Biochemist: Which surface of the target does this antibody Fv cover?

Structural biologist: A mostly helical face of an acyl carrier protein from Chitinophaga, with hydrophobic side chains bordered by acidic ones. All structures and effects here come from prediction and may not reflect real binding.

Biochemist: I number each chain sequentially, without an antibody scheme.

The target is MKNPIESTVINAISNSIDVPESSITAERTLNDLGFNSILAVQLFSKLQTQLGVETAPEELFQMSTVGEIVDYFENKAK

The starting Fv is VH: QVQLVESGAEVKKPGSSVKVSCKASGGSDDFFLLSWVRQAPGRGLEWMGRFFPYEDGTNYAQNFPGRVTITADKSTSTVYMELRSLTSDDTAVYYCARRELFSPGEVWGQGTMVTVSS VL: AIRMTQSPSTLSASVGDRVTITCRASQTIKNRLAWYQQKPGKAPKLLIYDARRLQSGVPSRFSGSGSGTEFTLTISSLQPDDFATYYCQQDYSPTPSTFGQGTRLEIK

Here is the predicted structure of the unmutated complex.
């Protein structure tokens, strides 16, 4: 079973680009899923609000996969 | 594809400043990282700092304390690096390098030779 | 700042050889390691990013491995075009980026 932060991230991705959650695996990238830069920044802003954490959009350059995005928010929520 | 053109070679005296420009053709207005990297003759690559225009964010190498400022002019798609208080140890080729968000690869300028001599 | 140490500093090899260059970080950088090739008078060229990912247009004889603090660049069968200087770079945000000191690969 996926943890609560992972589920929140996957749900937010699914809603942003209207794809099934089942298609969003840890190995996929936002680019492969169809995000552009604006949608990616909007996703991070939404997750910042939903998870009550502060984000730094520059860090998007350091993340390739959904799994890395989940790891980022898990670390921020500590 | 983004292309980067840097300003021309400069000869400077110790104690003065130099400002190198890096002009982009193509690419995003806000969603890129641009880094400055220098190389003294016969020496290795030395990272100087980077700029992320979306948040007006800069990050500088600690071995240039207070000497480097990176700025940008969005109307001309140009990023600048200013290095102050020059010494002969600052004689080097200065490169800009740029990554676009969600675009693989990295583009480099041609390099700007800065010579510091009395 | 995170120190990056390359070894060897100079490597002599022949066409067809398998060569390995190593890069060690002073602290973990996860997979945020890039490899560059540089020829005299030219800007560096990105070969490998995220430790193992081959940049588009780079020959498949180049490969990268490692994570954490220890990384390697391997050229499986050295070609004449491969004689150059190689650099590793970490860009583990939010720390400042750093390069290794370089490895000069010379023809034997």
């Amino acid at each position: 079973m996926k943890n609560p932060i992972e589920s929140t991230v996957i749900n937010a991705i699914s809603n942003s680009i209207d794809v099934p959650e089942s298609s969003i695996t840890a190995e996929r990238t936002l680019n492969d899923l169809g995000f552009n830069s604006i949608l990616a920044v909007q996703l991070f802003s939404k997750l910042q609000t939903q998870l009550g954490v502060e984000t730094a959009p520059e860090e998007l350059f350091q993340m390739s996969t959904v799994g890395e995005i989940v790891d980022y928010f898990e670390n921020k929520a500590k | 594809q983004v292309q980067l053109v840097e300003s021309g070679a400069e000869v400077k005296k110790p104690g003065s400043s130099v400002k190198v420009s890096c002009k982009a053709s193509g690419g995003s207005d806000d969603f890129f990282l641009l880094s400055w990297v220098r190389q003294a003759p016969g020496r290795g690559l030395e990272w100087m700092g980077r700029f992320f225009p979306y948040e007006d964010g800069t990050n500088y190498a600690q071995n240039f304390p207070g000497r480097v400022t990176i700025t940008a002019d969005k109307s001309t798609s140009t990023v600048y690096m200013e290095l102050r208080s020059l010494t002969s140890d600052d004689t080097a080729v200065y490169y800009c390098a740029r990554r676009e968000l969600f675009s693989p690869g990295e583009v480099w300028g041609q390099g700007t030779m800065v010579t510091v001599s009395s | 700042a995170i120190r990056m140490t390359q070894s060897p500093s100079t490597l002599s090899a022949s066409v067809g050889d398998r060569v390995t260059i190593t890069c060690r970080a002073s602290q973990t950088i996860k997979n945020r390691l890039a490899w560059y090739q540089q020829k005299p008078g030219k800007a560096p060229k990105l070969l490998i990013y995220d430790a193992r990912r081959l940049q588009s247009g780079v020959p498949s004889r180049f490969s990268g491995s490692g994570s954490g603090t220890e990384f390697t660049l391997t050229i499986s069968s050295l070609q004449p075009d491969d004689f150059a200087t190689y650099y590793c770079q970490q860009d583990y945000s939010p720390t400042p980026s750093t390069f290794g000191q370089g490895t000069r690969l010379e023809i034997k």

One candidate has heavy-chain p.Leu33Tyr and p.Phe102Tyr with light-chain p.Asp50Leu. Leu33 rests on target Phe61, Phe102 meets target Leu30, Asn31 and Ala40, and Asp50 has no lasting contact. Is predicted binding preserved, improved or reduced?

Structural biologist: Greatly reduced. No reliable pose emerges, so the cause is unclear. The starting design remains our template, the best so far.

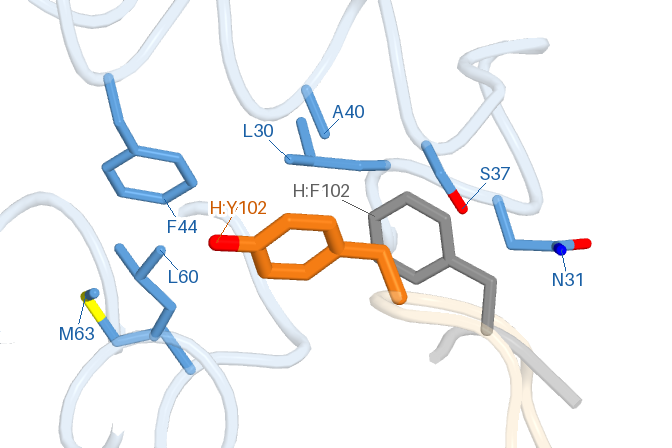
Heavy-chain p.Phe102Tyr near target Leu30 and Ala40, with the old side chain gray, the new one orange and target residues blue. Each close-up shows one of several predicted models, with close polar atoms joined by dashes; a bond that most other predictions lack is treated as absent in the text.

Biochemist: Take heavy-chain p.Arg99Gln and p.Ser103Ile. Arg99 grazes target Phe61, and Ser103 makes no regular contact. Does predicted recognition improve?

Structural biologist: No, it is essentially unaffected. Both new residues only brush the target. The pose shifts, and heavy-chain Glu100 replaces heavy-chain Phe31 at target Ser37, perhaps an even trade.

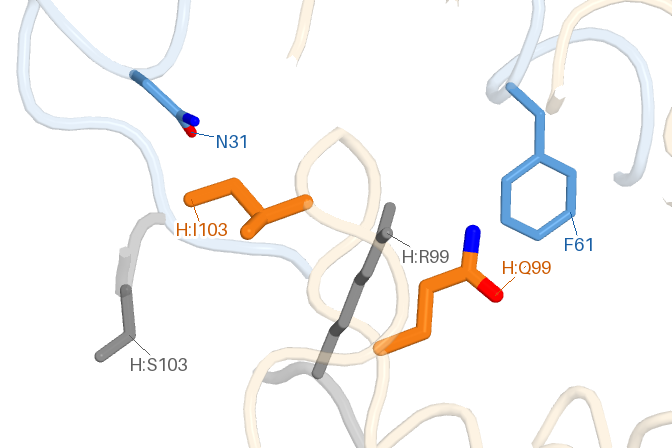
Heavy-chain p.Arg99Gln and p.Ser103Ile near target Phe61 and Asn31, with the old binder overlaid on the new pose.

Biochemist: How does heavy-chain p.Phe102Leu with light-chain p.Ser97Tyr rank? Phe102 lies on target Leu30 and Ala40, while Ser97 is unengaged.

Structural biologist: About level with the template in the prediction, so neither is kept. Leu102 retains that packing and adds target Asn31 and Asn36, and Tyr97 hydrogen-bonds to target Glu58. The pose moves, though, and lost contacts with target Pro57 and Glu58 may offset this.

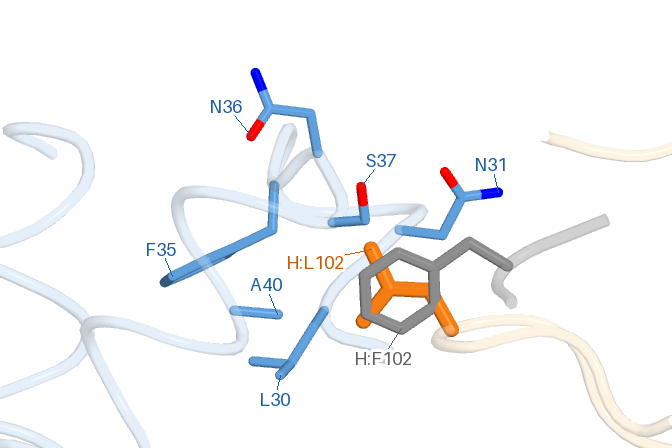
Heavy-chain p.Phe102Leu among target Leu30, Asn36 and Ala40.

Biochemist: Consider heavy-chain p.Glu55His and p.Leu101Ile with light-chain p.Asp50Asn. Glu55 touches target Pro57, Leu101 nestles against target Ser37, Leu60 and Phe61, and Asp50 is free. Is this stickier?

Structural biologist: No, it is predicted to be less sticky, with no dependable pose. Isoleucine branches closer to the backbone and may fit poorly, but the edits can't be separated.

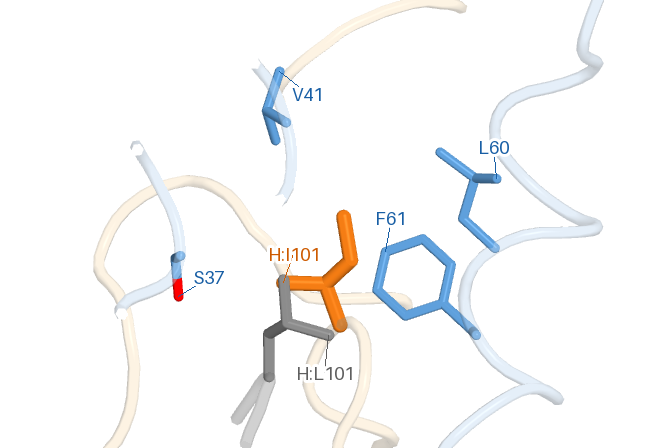
Heavy-chain p.Leu101Ile near target Ser37, Leu60 and Phe61.

Biochemist: Would heavy-chain p.Leu101Phe, at that same site, be a gain or a loss alongside light-chain p.Arg32Lys? Arg32 leans on target Gln62.

Structural biologist: A predicted loss, and the pose is uncertain. Phenylalanine preserves hydrophobicity, so shape may matter here, though the lysine could also contribute.

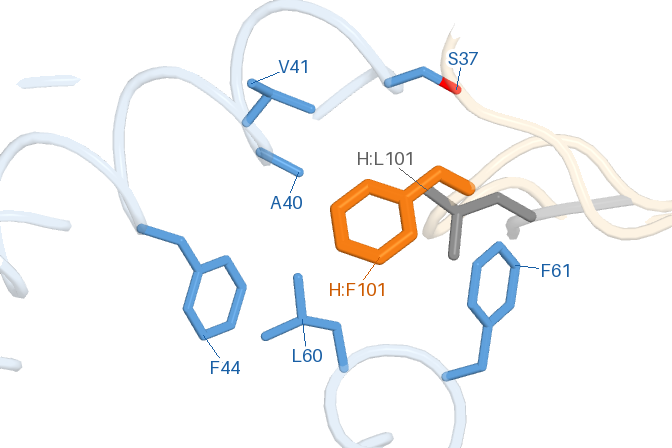
Heavy-chain p.Leu101Phe near target Val41, Leu60 and Phe61.

Biochemist: Heavy-chain p.Leu101Trp and p.Phe102Tyr enlarge the neighbors covering target Leu60 and Leu30, respectively. Does predicted binding hold, rise or fall?

Structural biologist: It falls, without a convincing pose. The tip of this loop, CDR-H3, may lack room for the extra bulk.

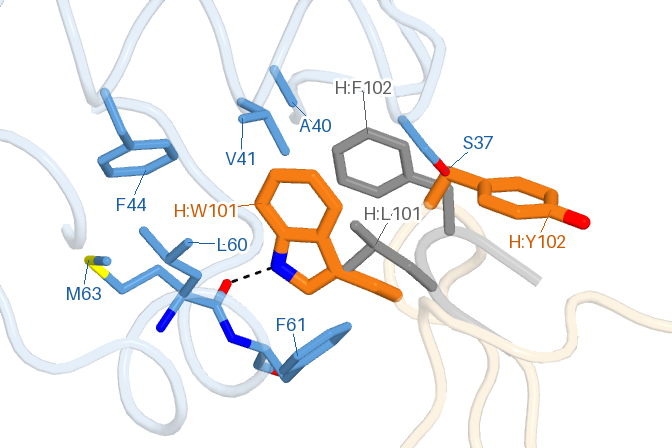
Heavy-chain p.Leu101Trp and p.Phe102Tyr near target Ala40, Leu60 and Phe61.

Biochemist: Now heavy-chain p.Phe102Leu, over target Leu30 and Ala40, joins light-chain p.Asp91Asn and p.Thr95Lys. Asp91's backbone hydrogen-bonds to target Gln62, and Thr95 has no stable partner. Is recognition better?

Structural biologist: Yes, predicted recognition improves, and this becomes the template. Leu102 adds target Phe35 and Asn36 while keeping the backbone hydrogen bond to target Asn31. Asn91 keeps its bond, and Lys95 stays unengaged. Both light-chain edits make the net charge more positive, which may suit this acidic target, but no edit earns sole credit.

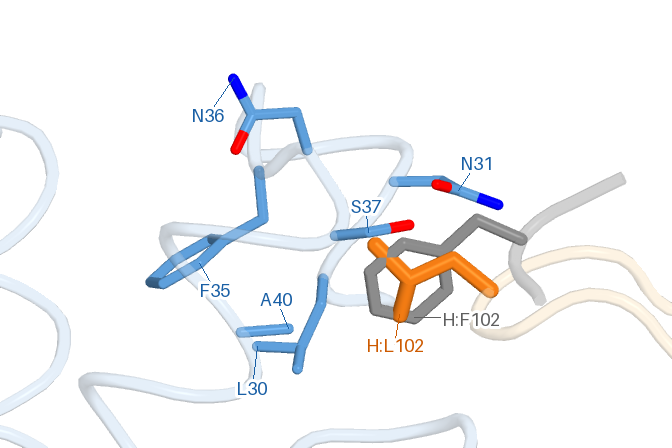
Heavy-chain p.Phe102Leu against target Leu30, Phe35, Asn36 and Ala40.

Biochemist: Where do heavy-chain p.Phe52Ile and p.Gly57Thr rank? Phe52 now covers target Pro57, Leu60 and Phe61, and Gly57 has no consistent contact.

Structural biologist: Above the template in the prediction, so both carry forward. Ile52 meets target Pro57, Glu58 and Phe61, while Thr57 finds no steady partner. Heavy-chain Arg99 settles onto target Phe61, and light-chain Arg53 onto target Glu68, although light-chain Arg32 leaves target Gln62. The smaller isoleucine may let the Fv seat better.

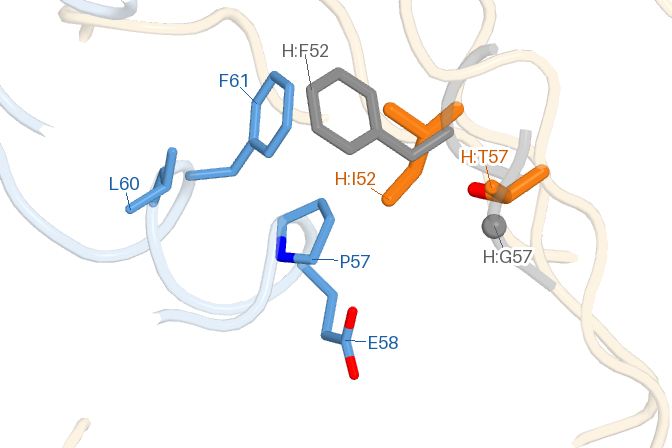
Heavy-chain p.Phe52Ile and p.Gly57Thr near target Pro57, Glu58 and Phe61.

Biochemist: Do heavy-chain p.Phe31Tyr and p.Leu102Arg make it stickier? Phe31 spans target Ser37, Ile38 and Val41, and Leu102 occupies the patch around target Leu30.

Structural biologist: No, far less sticky, by prediction. Tyr31 loses target Ile38. Arg102 hydrogen-bonds to target Asn31 and the backbone of target Phe35, but loses Ala40. Those bonds may not repay putting a charge against nonpolar surface.

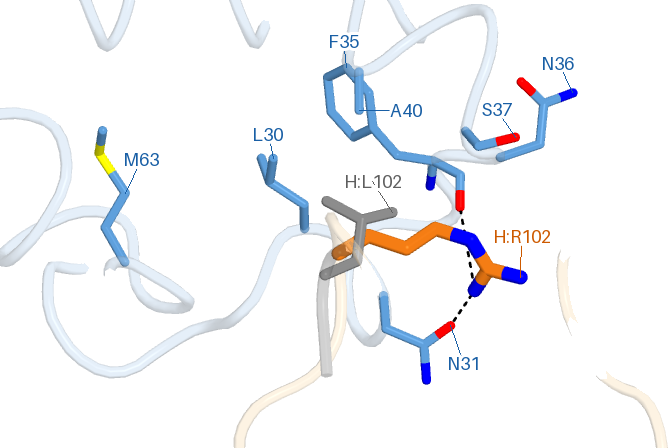
Heavy-chain p.Leu102Arg near target Leu30, Asn31 and Phe35.

Biochemist: Are heavy-chain p.Ile52Pro and p.Arg99Lys a gain or a loss? Both old residues contact target Phe61, with Ile52 also on target Pro57 and Glu58, and Arg99 on target Gln62.

Structural biologist: A large predicted loss. Pro52 disengages and Lys99 only skims target Phe61. Heavy-chain Tyr54 and Glu55 lose contacts too, suggesting that proline distorts CDR-H2.

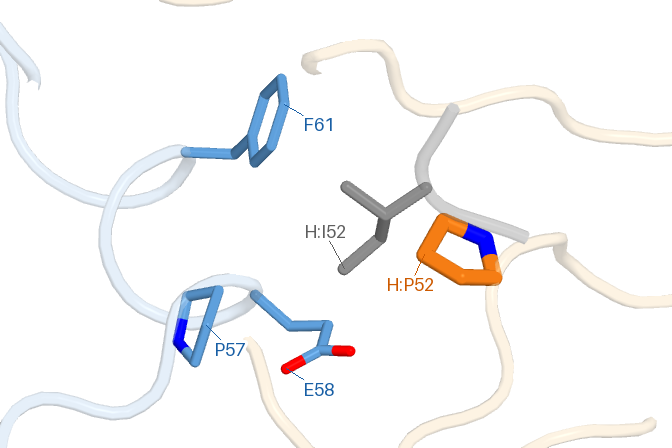
Heavy-chain p.Ile52Pro near target Pro57, Glu58 and Phe61.

Biochemist: Another pairs heavy-chain p.Leu102Gln, in the target Leu30 patch, with light-chain p.Ser93Lys. Ser93 now hydrogen-bonds to target Glu58 and touches Glu59. Is binding maintained, strengthened or weakened?

Structural biologist: Sharply weakened in the prediction. Gln102 leaves target Phe35 and Asn36 for Phe44 and the Leu60 backbone. Lys93 reaches target Gln62 but loses the hydrogen bond to target Glu58 and forms no salt bridge. Either disruption could be responsible.

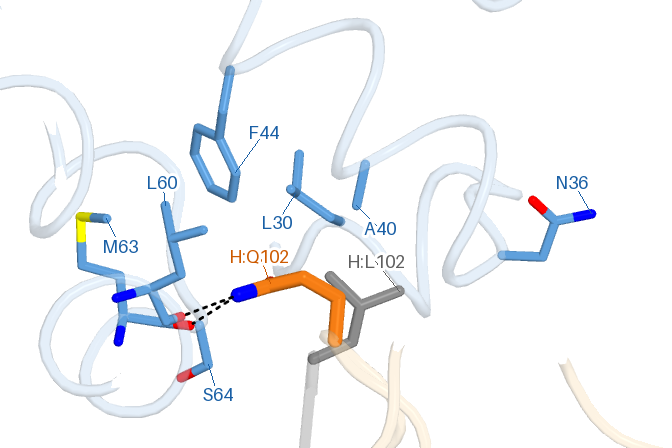
Heavy-chain p.Leu102Gln near target Leu30, Phe44 and Leu60.

Biochemist: Do heavy-chain p.Phe32Tyr and p.Glu100Ser with light-chain p.Asn91Arg improve recognition? The old heavy-chain residues graze target Phe61, and Asn91 now just brushes target Gln62.

Structural biologist: No, predicted recognition worsens. The replacements remain equally peripheral, so their own contacts don't explain it. Elsewhere, heavy-chain Arg50 loses its salt bridge to target Glu58 and heavy-chain Arg99 slips off target Phe61, which may matter.

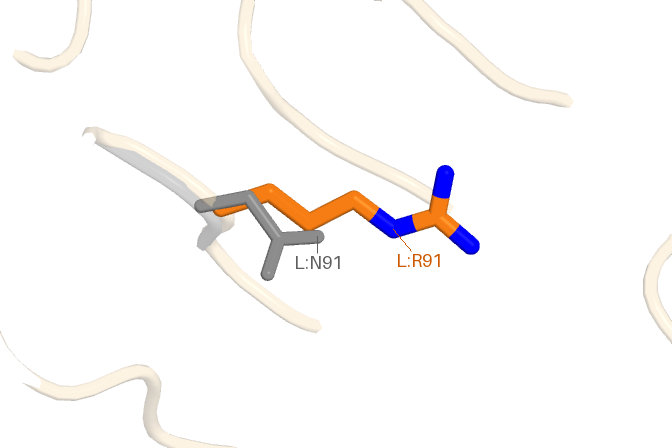
Light-chain p.Asn91Arg, with the old binder overlaid on the new pose and no target residue close enough to draw.

Biochemist: How would you rank heavy-chain p.Leu101Ala and p.Leu102Lys with light-chain p.Ser93Lys? The leucines cover the patches at target Phe61 and Leu30, and Ser93 holds target Glu58.

Structural biologist: Far below the template in predicted binding, with no trustworthy pose. Shrinking one leucine and charging the other plausibly undoes the hydrophobic center.

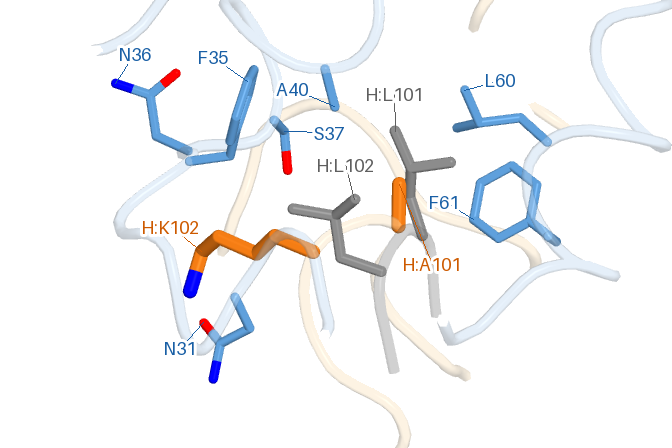
Heavy-chain p.Leu101Ala and p.Leu102Lys near target Phe35, Leu60 and Phe61.

Biochemist: Are light-chain p.Lys30Tyr and p.Arg53Leu stickier? Lys30 skims target Asn75, and Arg53 forms salt bridges with target Glu68 and Asp71.

Structural biologist: No, the prediction is about equally sticky. Tyr30 still skims target Asn75, and Leu53 rests on target Glu68 without the bridges. Perhaps competition from water makes them worth little.

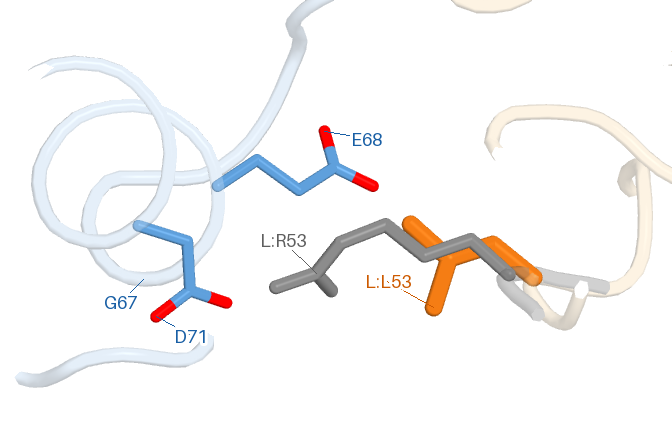
Light-chain p.Arg53Leu beside target Glu68 and Asp71.

Biochemist: Would heavy-chain p.Ile52Leu and p.Arg99Tyr with light-chain p.Asp50Glu be a gain or a loss? Ile52 and Arg99 both press on target Phe61, and Asp50 grazes target Gln62.

Structural biologist: A large expected loss. Leu52 keeps isoleucine's partners, but Tyr99 drops target Gln62. Glu50 hydrogen-bonds to target Ser64 yet approaches target Glu68, where repulsion is likely. Heavy-chain Arg50's salt bridge to target Glu58 also disappears.

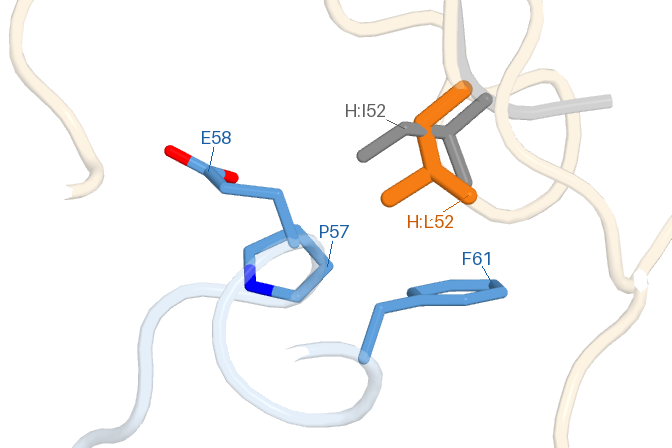
Heavy-chain p.Ile52Leu near target Pro57, Glu58 and Phe61.

Biochemist: Take heavy-chain p.Glu55His with light-chain p.Arg32Val. Glu55 touches target Pro57, and Arg32 now forms a salt bridge with target Glu59. Is binding preserved, improved or reduced?

Structural biologist: Improved in the prediction, giving a new template. His55 stays on target Pro57, joined by heavy-chain Tyr54 and Thr57. Val32 gives up the bridge and only brushes target Gln62, while light-chain Lys30 hydrogen-bonds to the backbone of target Asn75. Removing a carboxylate near target Glu58 may help, but His55 also appeared in a weaker candidate with Ile101, so its share is uncertain.

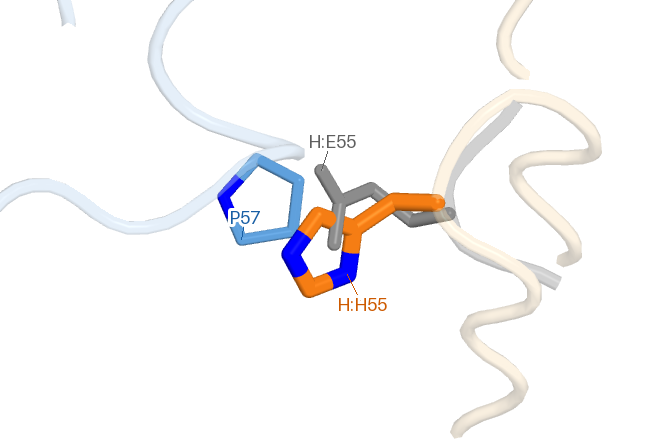
Heavy-chain p.Glu55His against target Pro57.

Biochemist: Do heavy-chain p.Leu101Tyr and p.Leu102Phe with light-chain p.Tyr49Trp improve recognition? The leucines still cover target Phe61 and Leu30, and framework Tyr49 hydrogen-bonds to target Glu68.

Structural biologist: No, predicted recognition is far worse, and no credible pose forms. Phe102 was tolerated originally, so suspicion falls more on crowding by Tyr101 or the loss of Tyr49's hydroxyl.

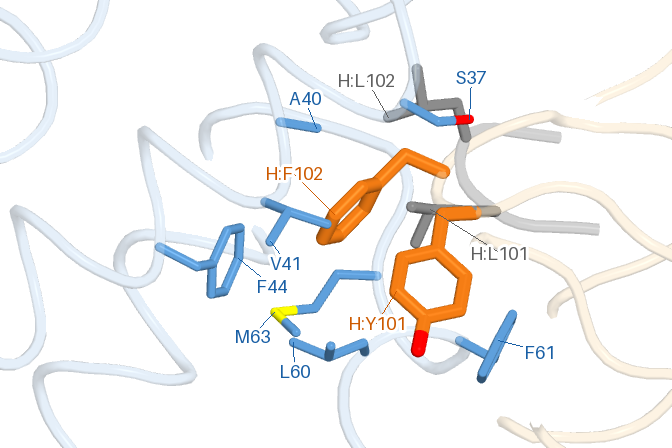
Heavy-chain p.Leu101Tyr and p.Leu102Phe near target Ala40, Leu60 and Phe61.

Biochemist: Which design is best overall?

Structural biologist: The one carrying heavy-chain p.Phe52Ile, p.Glu55His, p.Gly57Thr and p.Phe102Leu with light-chain p.Arg32Val, p.Asp91Asn and p.Thr95Lys. It is predicted to bind far better than the start, with a confidently modelled interface.

Its sequence is VH: QVQLVESGAEVKKPGSSVKVSCKASGGSDDFFLLSWVRQAPGRGLEWMGRFIPYHDTTNYAQNFPGRVTITADKSTSTVYMELRSLTSDDTAVYYCARRELLSPGEVWGQGTMVTVSS VL: AIRMTQSPSTLSASVGDRVTITCRASQTIKNVLAWYQQKPGKAPKLLIYDARRLQSGVPSRFSGSGSGTEFTLTISSLQPDDFATYYCQQNYSPKPSTFGQGTRLEIK

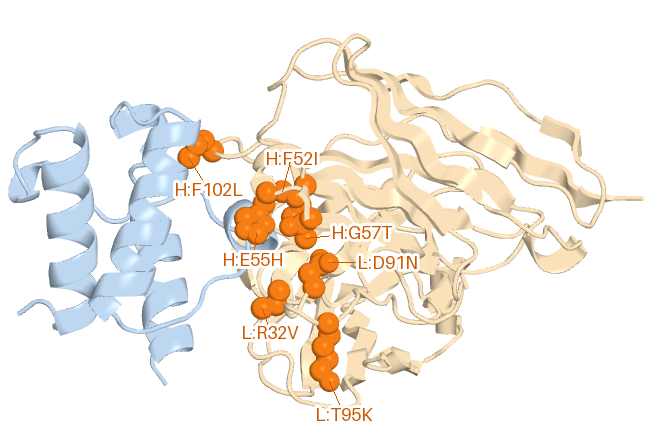
The final complex, with the target pale blue, the binder pale orange and changed side chains as orange spheres.

Biochemist: So what does this target want?

Structural biologist: The predictions favor moderately sized hydrophobic side chains at the center: heavy-chain Leu101 on target Leu60 and Phe61, Leu102 on target Leu30, Phe35 and Ala40, and Ile52 on target Pro57 and Phe61. Heavy-chain Phe31 and Tyr54 cover target Val41, while heavy-chain Leu33 and Arg99 flank target Phe61.

Around that, they favor hydrogen-bond donors for the acids: heavy-chain Arg50 and light-chain Ser93 at target Glu58, and light-chain Tyr49 at target Glu68. The salt bridges from light-chain positions 32 and 53 appear dispensable.

They disfavor replacing heavy-chain Leu101, polar or charged side chains at heavy-chain 102, proline at heavy-chain 52, and a carboxylate near target Glu68. Every candidate combines edits, so these preferences remain inferences.